Student: The target is a nucleotide pyrophosphohydrolase from Clostridium.

Target sequence: MEQKLEALETAKNYIDNLKEGIDNIYNYISEGKENIALSLIPDFAEGIEWLSQILVLTKDVHKKDLNMDKLNDILNEVVEAIENEDYILVGDLFKYEIYETLDELQQNI

Starting minibinder: QSALASRGERARRFAEALVAGDSDAAEAFMEFPFEPREDTGLTLRERREEAREALRHLVSFLSS

Tutor: All structures and outcomes here are computed predictions, and none has been confirmed by experiment.

Student: What does the binder swap M30V do?

Tutor: M30 lies against target T10, N13 and Y14, with a backbone hydrogen bond to N17. Valine is predicted to leave the complex about as stable. It keeps only Y14 and adds target W50, so methionine's reach seems dispensable. The starting design remains the current lead.

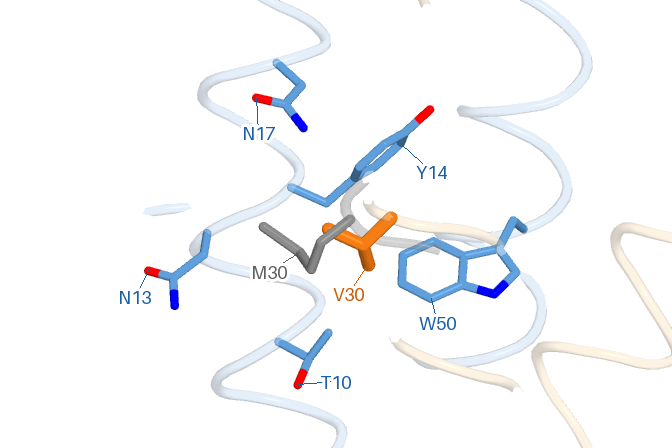
M30V near target T10, N13, Y14, N17 and W50, with the old side chain gray, the new one orange and target residues blue. Dashes in these pictures mark polar contacts in a single prediction; a bond that most other predictions lack is treated as absent in the text.

Student: And L62R, in helix 3?

Tutor: L62 touches target I48, M68, L71 and N72. Predicted stability hardly moves. Arginine keeps N72 and forms a salt bridge with target D69, which may offset the lost hydrophobic packing.

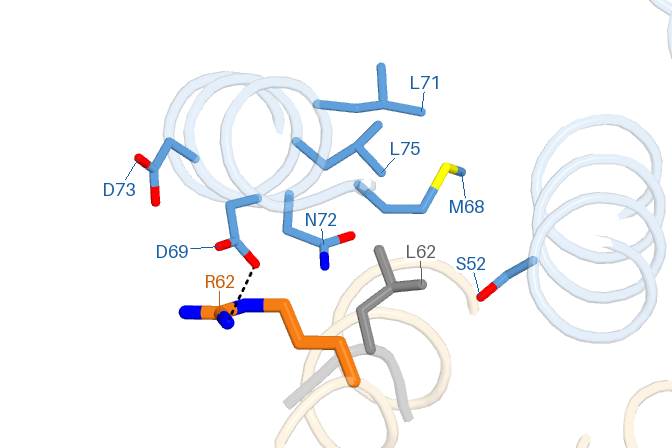
L62R beside target M68, D69, L71 and N72.

Student: What about L42F with T43I, in the loop?

Tutor: The backbone of L42 hydrogen-bonds to target N35, which T43 only grazes. The pair is predicted to be neutral. Phenylalanine rests on target I36, perhaps making up for that bond's loss, while isoleucine finds no lasting partner.

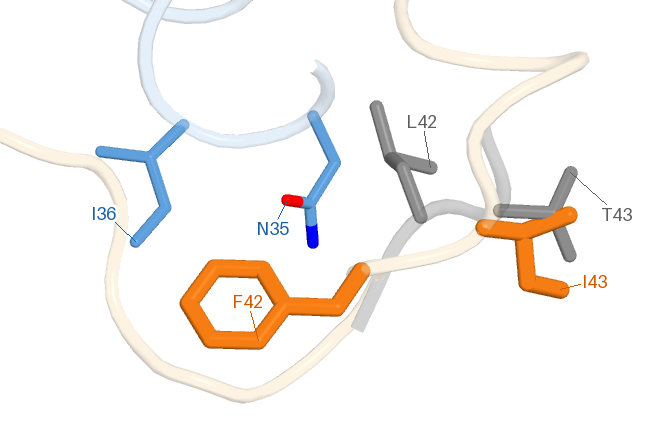
L42F and T43I near target N35 and I36.

Student: How does A11L fare with S63T?

Tutor: A11 in helix 1 meets target E49 and W50, and S63 in helix 3 hydrogen-bonds to target N72. No real change is predicted. Leucine also reaches target E46, but threonine loses the bond and binder F32 loses its packing, so gains and losses may cancel.

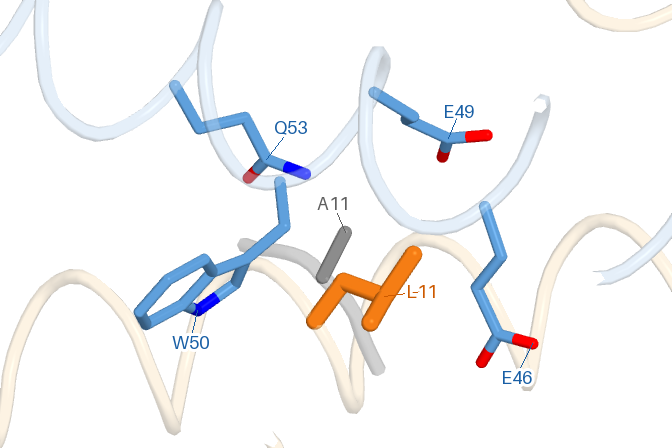
A11L among target E46, E49, W50 and Q53.

Student: Suppose F34L comes with F61V?

Tutor: Loop residue F34 covers target N17, L18, G21, D43 and F44, while F61 in helix 3 touches target E49 and Q53. Predicted stability holds level. Leucine gives up N17 and F44 but gains a backbone hydrogen bond to target N24, and valine retains E49. Neither ring appears essential.

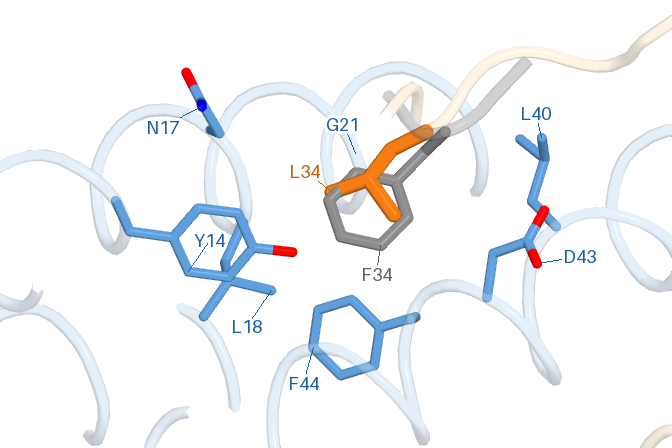
F34L facing target N17, L18, G21, D43 and F44.

Student: What happens with F14W, in helix 1?

Tutor: F14 leans on target W50. The mutant is predicted to match the current lead. Tryptophan keeps that partner, and binder R7 gains a salt bridge to target E49. Either aromatic side chain seems to serve.

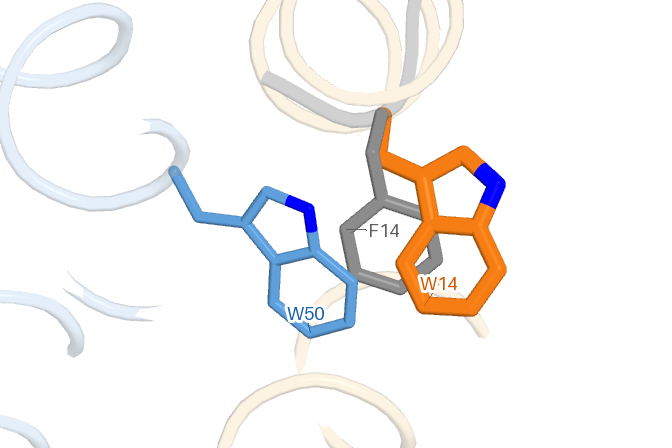
F14W next to target W50.

Student: And M30T, in helix 2?

Tutor: This replaces the methionine lying along target T10, N13 and Y14. The predicted effect is negligible. Threonine sheds that packing and keeps the backbone bond to target N17. As with valine, this suggests the long side chain adds little.

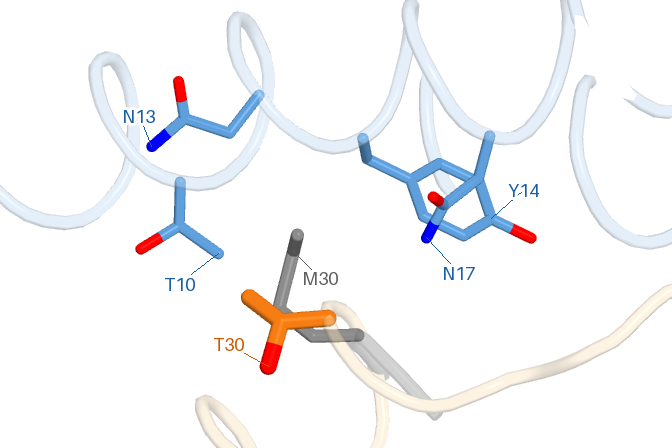
M30T alongside target T10, N13, Y14 and N17.

Student: What do E50L and R56E do in helix 3?

Tutor: E50 skims target P42, and R56 rests on target V79. Together the swaps are predicted neither to stabilize nor to destabilize the complex. Both contacts persist. Glutamate sits near the like charge of target E83, apparently at a tolerable cost.

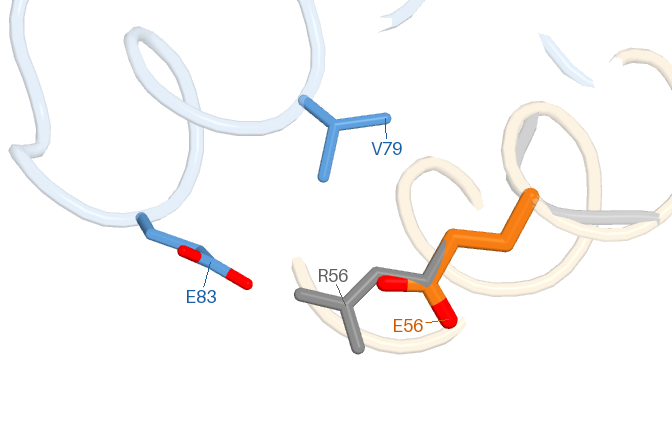
R56E near target V79 and E83.

Student: How about F34I with V59H?

Tutor: F34 occupies the patch around target L18, G21 and F44, and V59 in helix 3 touches target N72, L75 and N76. This mutant is predicted to stabilize the complex and becomes the current lead. Isoleucine keeps most of the patch and adds a backbone hydrogen bond to target N24. Histidine retains valine's partners, hydrogen-bonding to N76 and, through the backbone, to N72. Adding polar bonds while preserving packing may explain the gain, though neither swap can take sole credit.

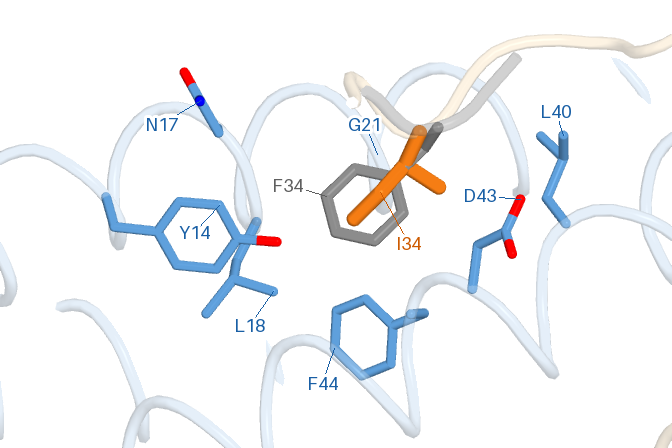
F34I facing target L18, G21, D43 and F44.

Student: With both carried forward, what does L18E do?

Tutor: Binder L18, in helix 1, nestles among target A7, T10, W50 and I54. The swap is predicted to destabilize the complex. Glutamate hydrogen-bonds to T10 but loses W50. One bond probably cannot repay stripping water from a charge in such nonpolar surroundings.

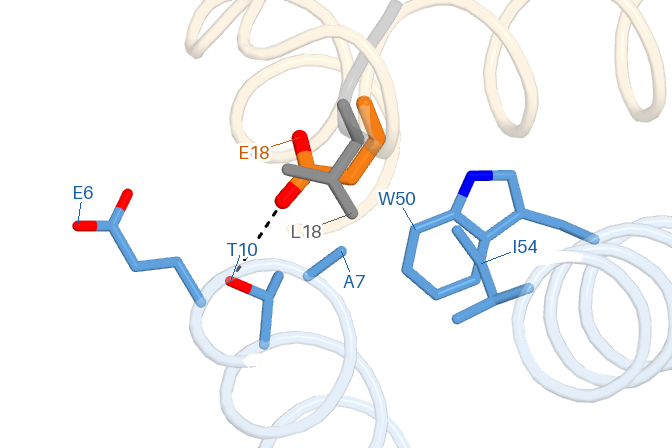
L18E among target A7, T10, W50 and I54.

Student: And S23R, in helix 2?

Tutor: S23 has no consistent partner on the target. Predicted stability is essentially unchanged. Arginine forms a salt bridge with target E6, but water competes for such pairs at an interface's edge, which may limit the benefit.

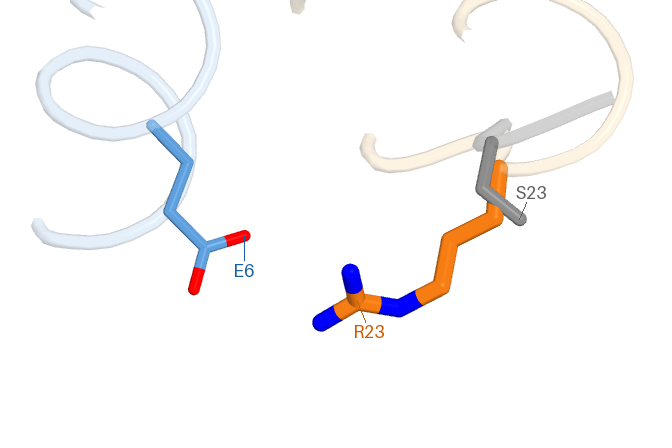
S23R beside target E6.

Student: What comes of H59I?

Tutor: H59 touches target N72, L75 and N76 and hydrogen-bonds to both asparagines. The mutant is predicted to be on a par with the current lead, which keeps histidine. Isoleucine preserves the packing without the bonds, so those bonds alone seem unlikely to explain the earlier gain.

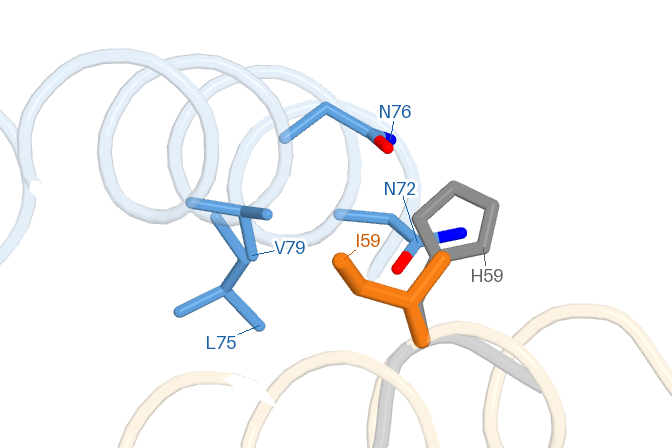
H59I against target N72, L75, N76 and V79.

Student: What if A26M and I34M come together?

Tutor: A26 in helix 2 makes no regular contact, whereas I34 fits against target L18, G21, D43 and F44. The pair is predicted to destabilize the complex. M26 reaches target E6, but M34 loses D43, F44 and the backbone bond to target N24. Flexible methionine may fill this patch less well than phenylalanine, leucine or isoleucine, although A26M could also be responsible.

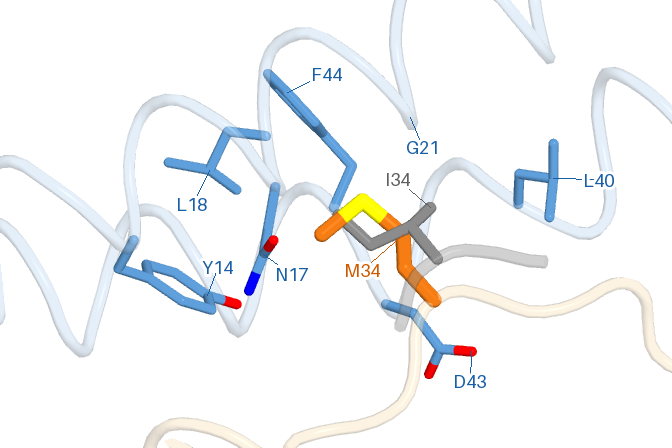
I34M facing target L18, G21, D43 and F44.

Student: How does H57K fare, in helix 3?

Tutor: H57 hydrogen-bonds to target E49. The predictions show no appreciable shift in stability. Lysine settles on no target residue, which suggests that the bond is expendable.

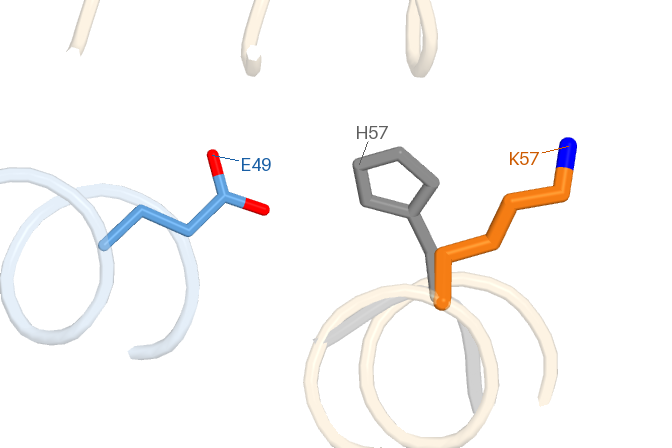
H57K near target E49.

Student: And its neighbor, R56K?

Tutor: In the current lead, R56 touches target V79 and forms a salt bridge with E83. This swap is predicted to be neutral. Lysine reproduces both contacts, as suits another long, positive side chain. Since the mutant containing R56E is also tolerated, the charge here may matter little.

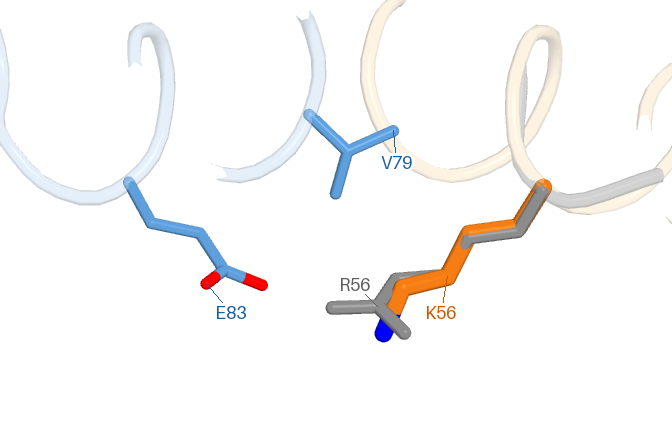
R56K near target V79 and E83.

Student: What about A11K with R48W?

Tutor: A11 sits against target E49 and W50. R48, in helix 3, lies across target L38, I82, E85 and Y87, with a salt bridge to E85 and a hydrogen bond to Y87. The prediction is a destabilized complex. Tryptophan touches target I82 and E83 and bonds to the I82 backbone, but loses both of arginine's polar links. Lysine pairs with target E46, while binder R10 loses its own bridge there. Dismantling the R48 network is a plausible cause, but the two effects cannot be separated.

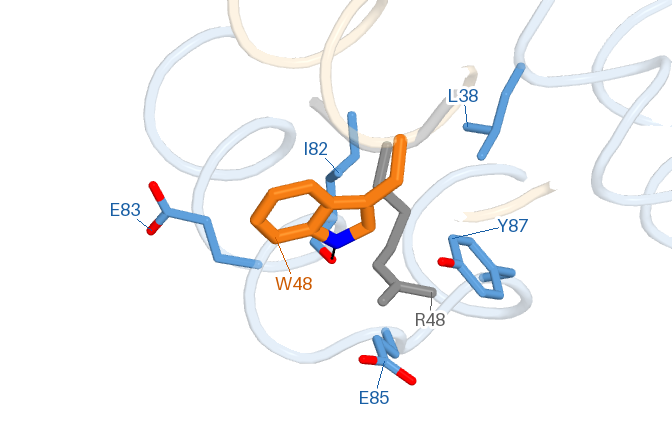
R48W among target L38, I82, E83, E85 and Y87.

Student: What does A28E do, in helix 2?

Tutor: A28 has no persistent contact with the target. Glutamate is predicted to stabilize the complex, making this mutant the current lead. It only brushes target W50, so its own contacts do not explain the gain. The effect may be indirect: binder F14 and F32 now meet W50 in place of binder L18, and binder F29 trades target G47 for T10.

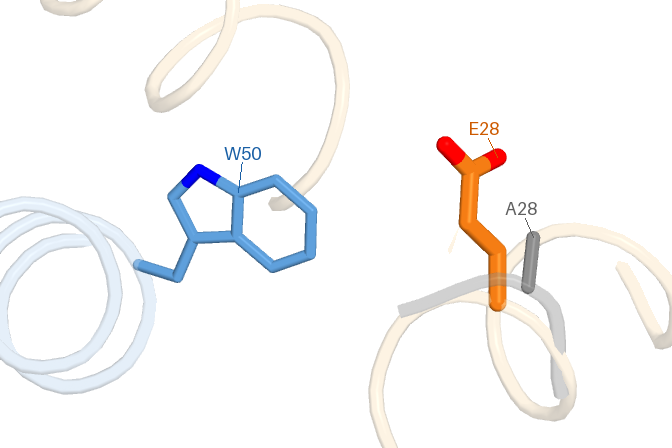
A28E near target W50.

Student: On that background, how do F14Y and H59I fare?

Tutor: F14 rests on target W50, and H59 touches target L75 and hydrogen-bonds to N72 and N76. Together the swaps are predicted to destabilize the complex. Tyrosine still meets W50 and isoleucine packs without the bonds, while binder F32 loses W50 and binder F29 loses target T10. H59I alone is neutral on the previous lead, which casts suspicion on tyrosine's hydroxyl, but the background differs, so the cause stays uncertain.

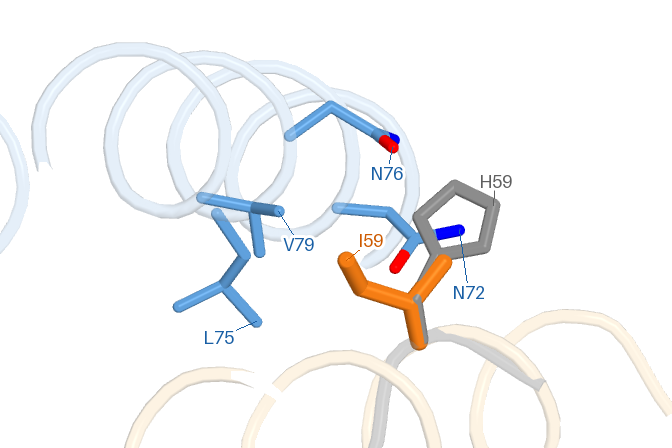
H59I beside target N72, L75, N76 and V79.

Student: And R12A with E16F, in helix 1?

Tutor: R12 lies against target Q53, and E16 against target L57. This mutant is predicted to destabilize the complex. Each new side chain only grazes its partner, and binder F32 again loses target W50. The long charged residues may supply useful packing through their carbon stems, though neither swap is isolated.

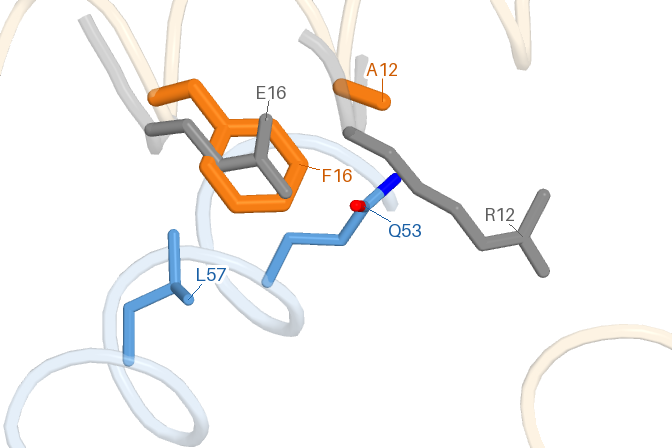
R12A and E16F near target Q53 and L57.

Student: Which design comes out best overall?

Tutor: The one carrying A28E, F34I and V59H. It is predicted to form a more stable complex than the starting design, and its interface is modelled with confidence.

Final sequence: QSALASRGERARRFAEALVAGDSDAAEEFMEFPIEPREDTGLTLRERREEAREALRHLHSFLSS

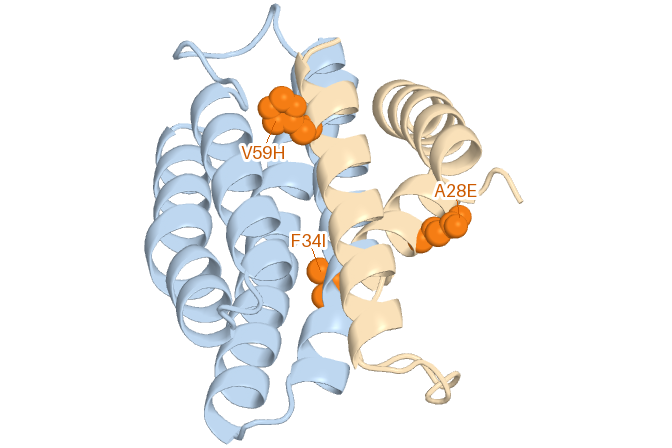
The whole final complex, with the target pale blue, the binder pale orange and the side chains changed by A28E, F34I and V59H as orange spheres.

Student: So what does this target want from a binder?

Tutor: The predictions favor a hydrophobic cover over target W50, I54 and Y14, supplied by binder F14, L18, F29 and F32. At binder position 34 they favor a nonpolar residue that fits against target L18 and G21: isoleucine in the best design, with phenylalanine and leucine also accommodated. Binder L55 and L58 extend the modelled packing along helix 3, though no swap tests them.

Around that core, the favored design sets arginines against the target's acids: binder R7 and R10 with target E46, binder R37 with target D43, and binder R48 with target E85. Glutamate is preferred over alanine at binder position 28, and histidine at 59 offers packing plus hydrogen bonds. Binder positions 23, 30, 56, 57 and 62 look permissive.

The predictions argue most directly against a negative charge at binder position 18. On the less certain evidence of paired swaps, they also discourage methionine at 34, tyrosine at 14, tryptophan at 48, and replacing R12 and E16 together. A new salt bridge alone brings no predicted gain here, so preserving the packing comes first.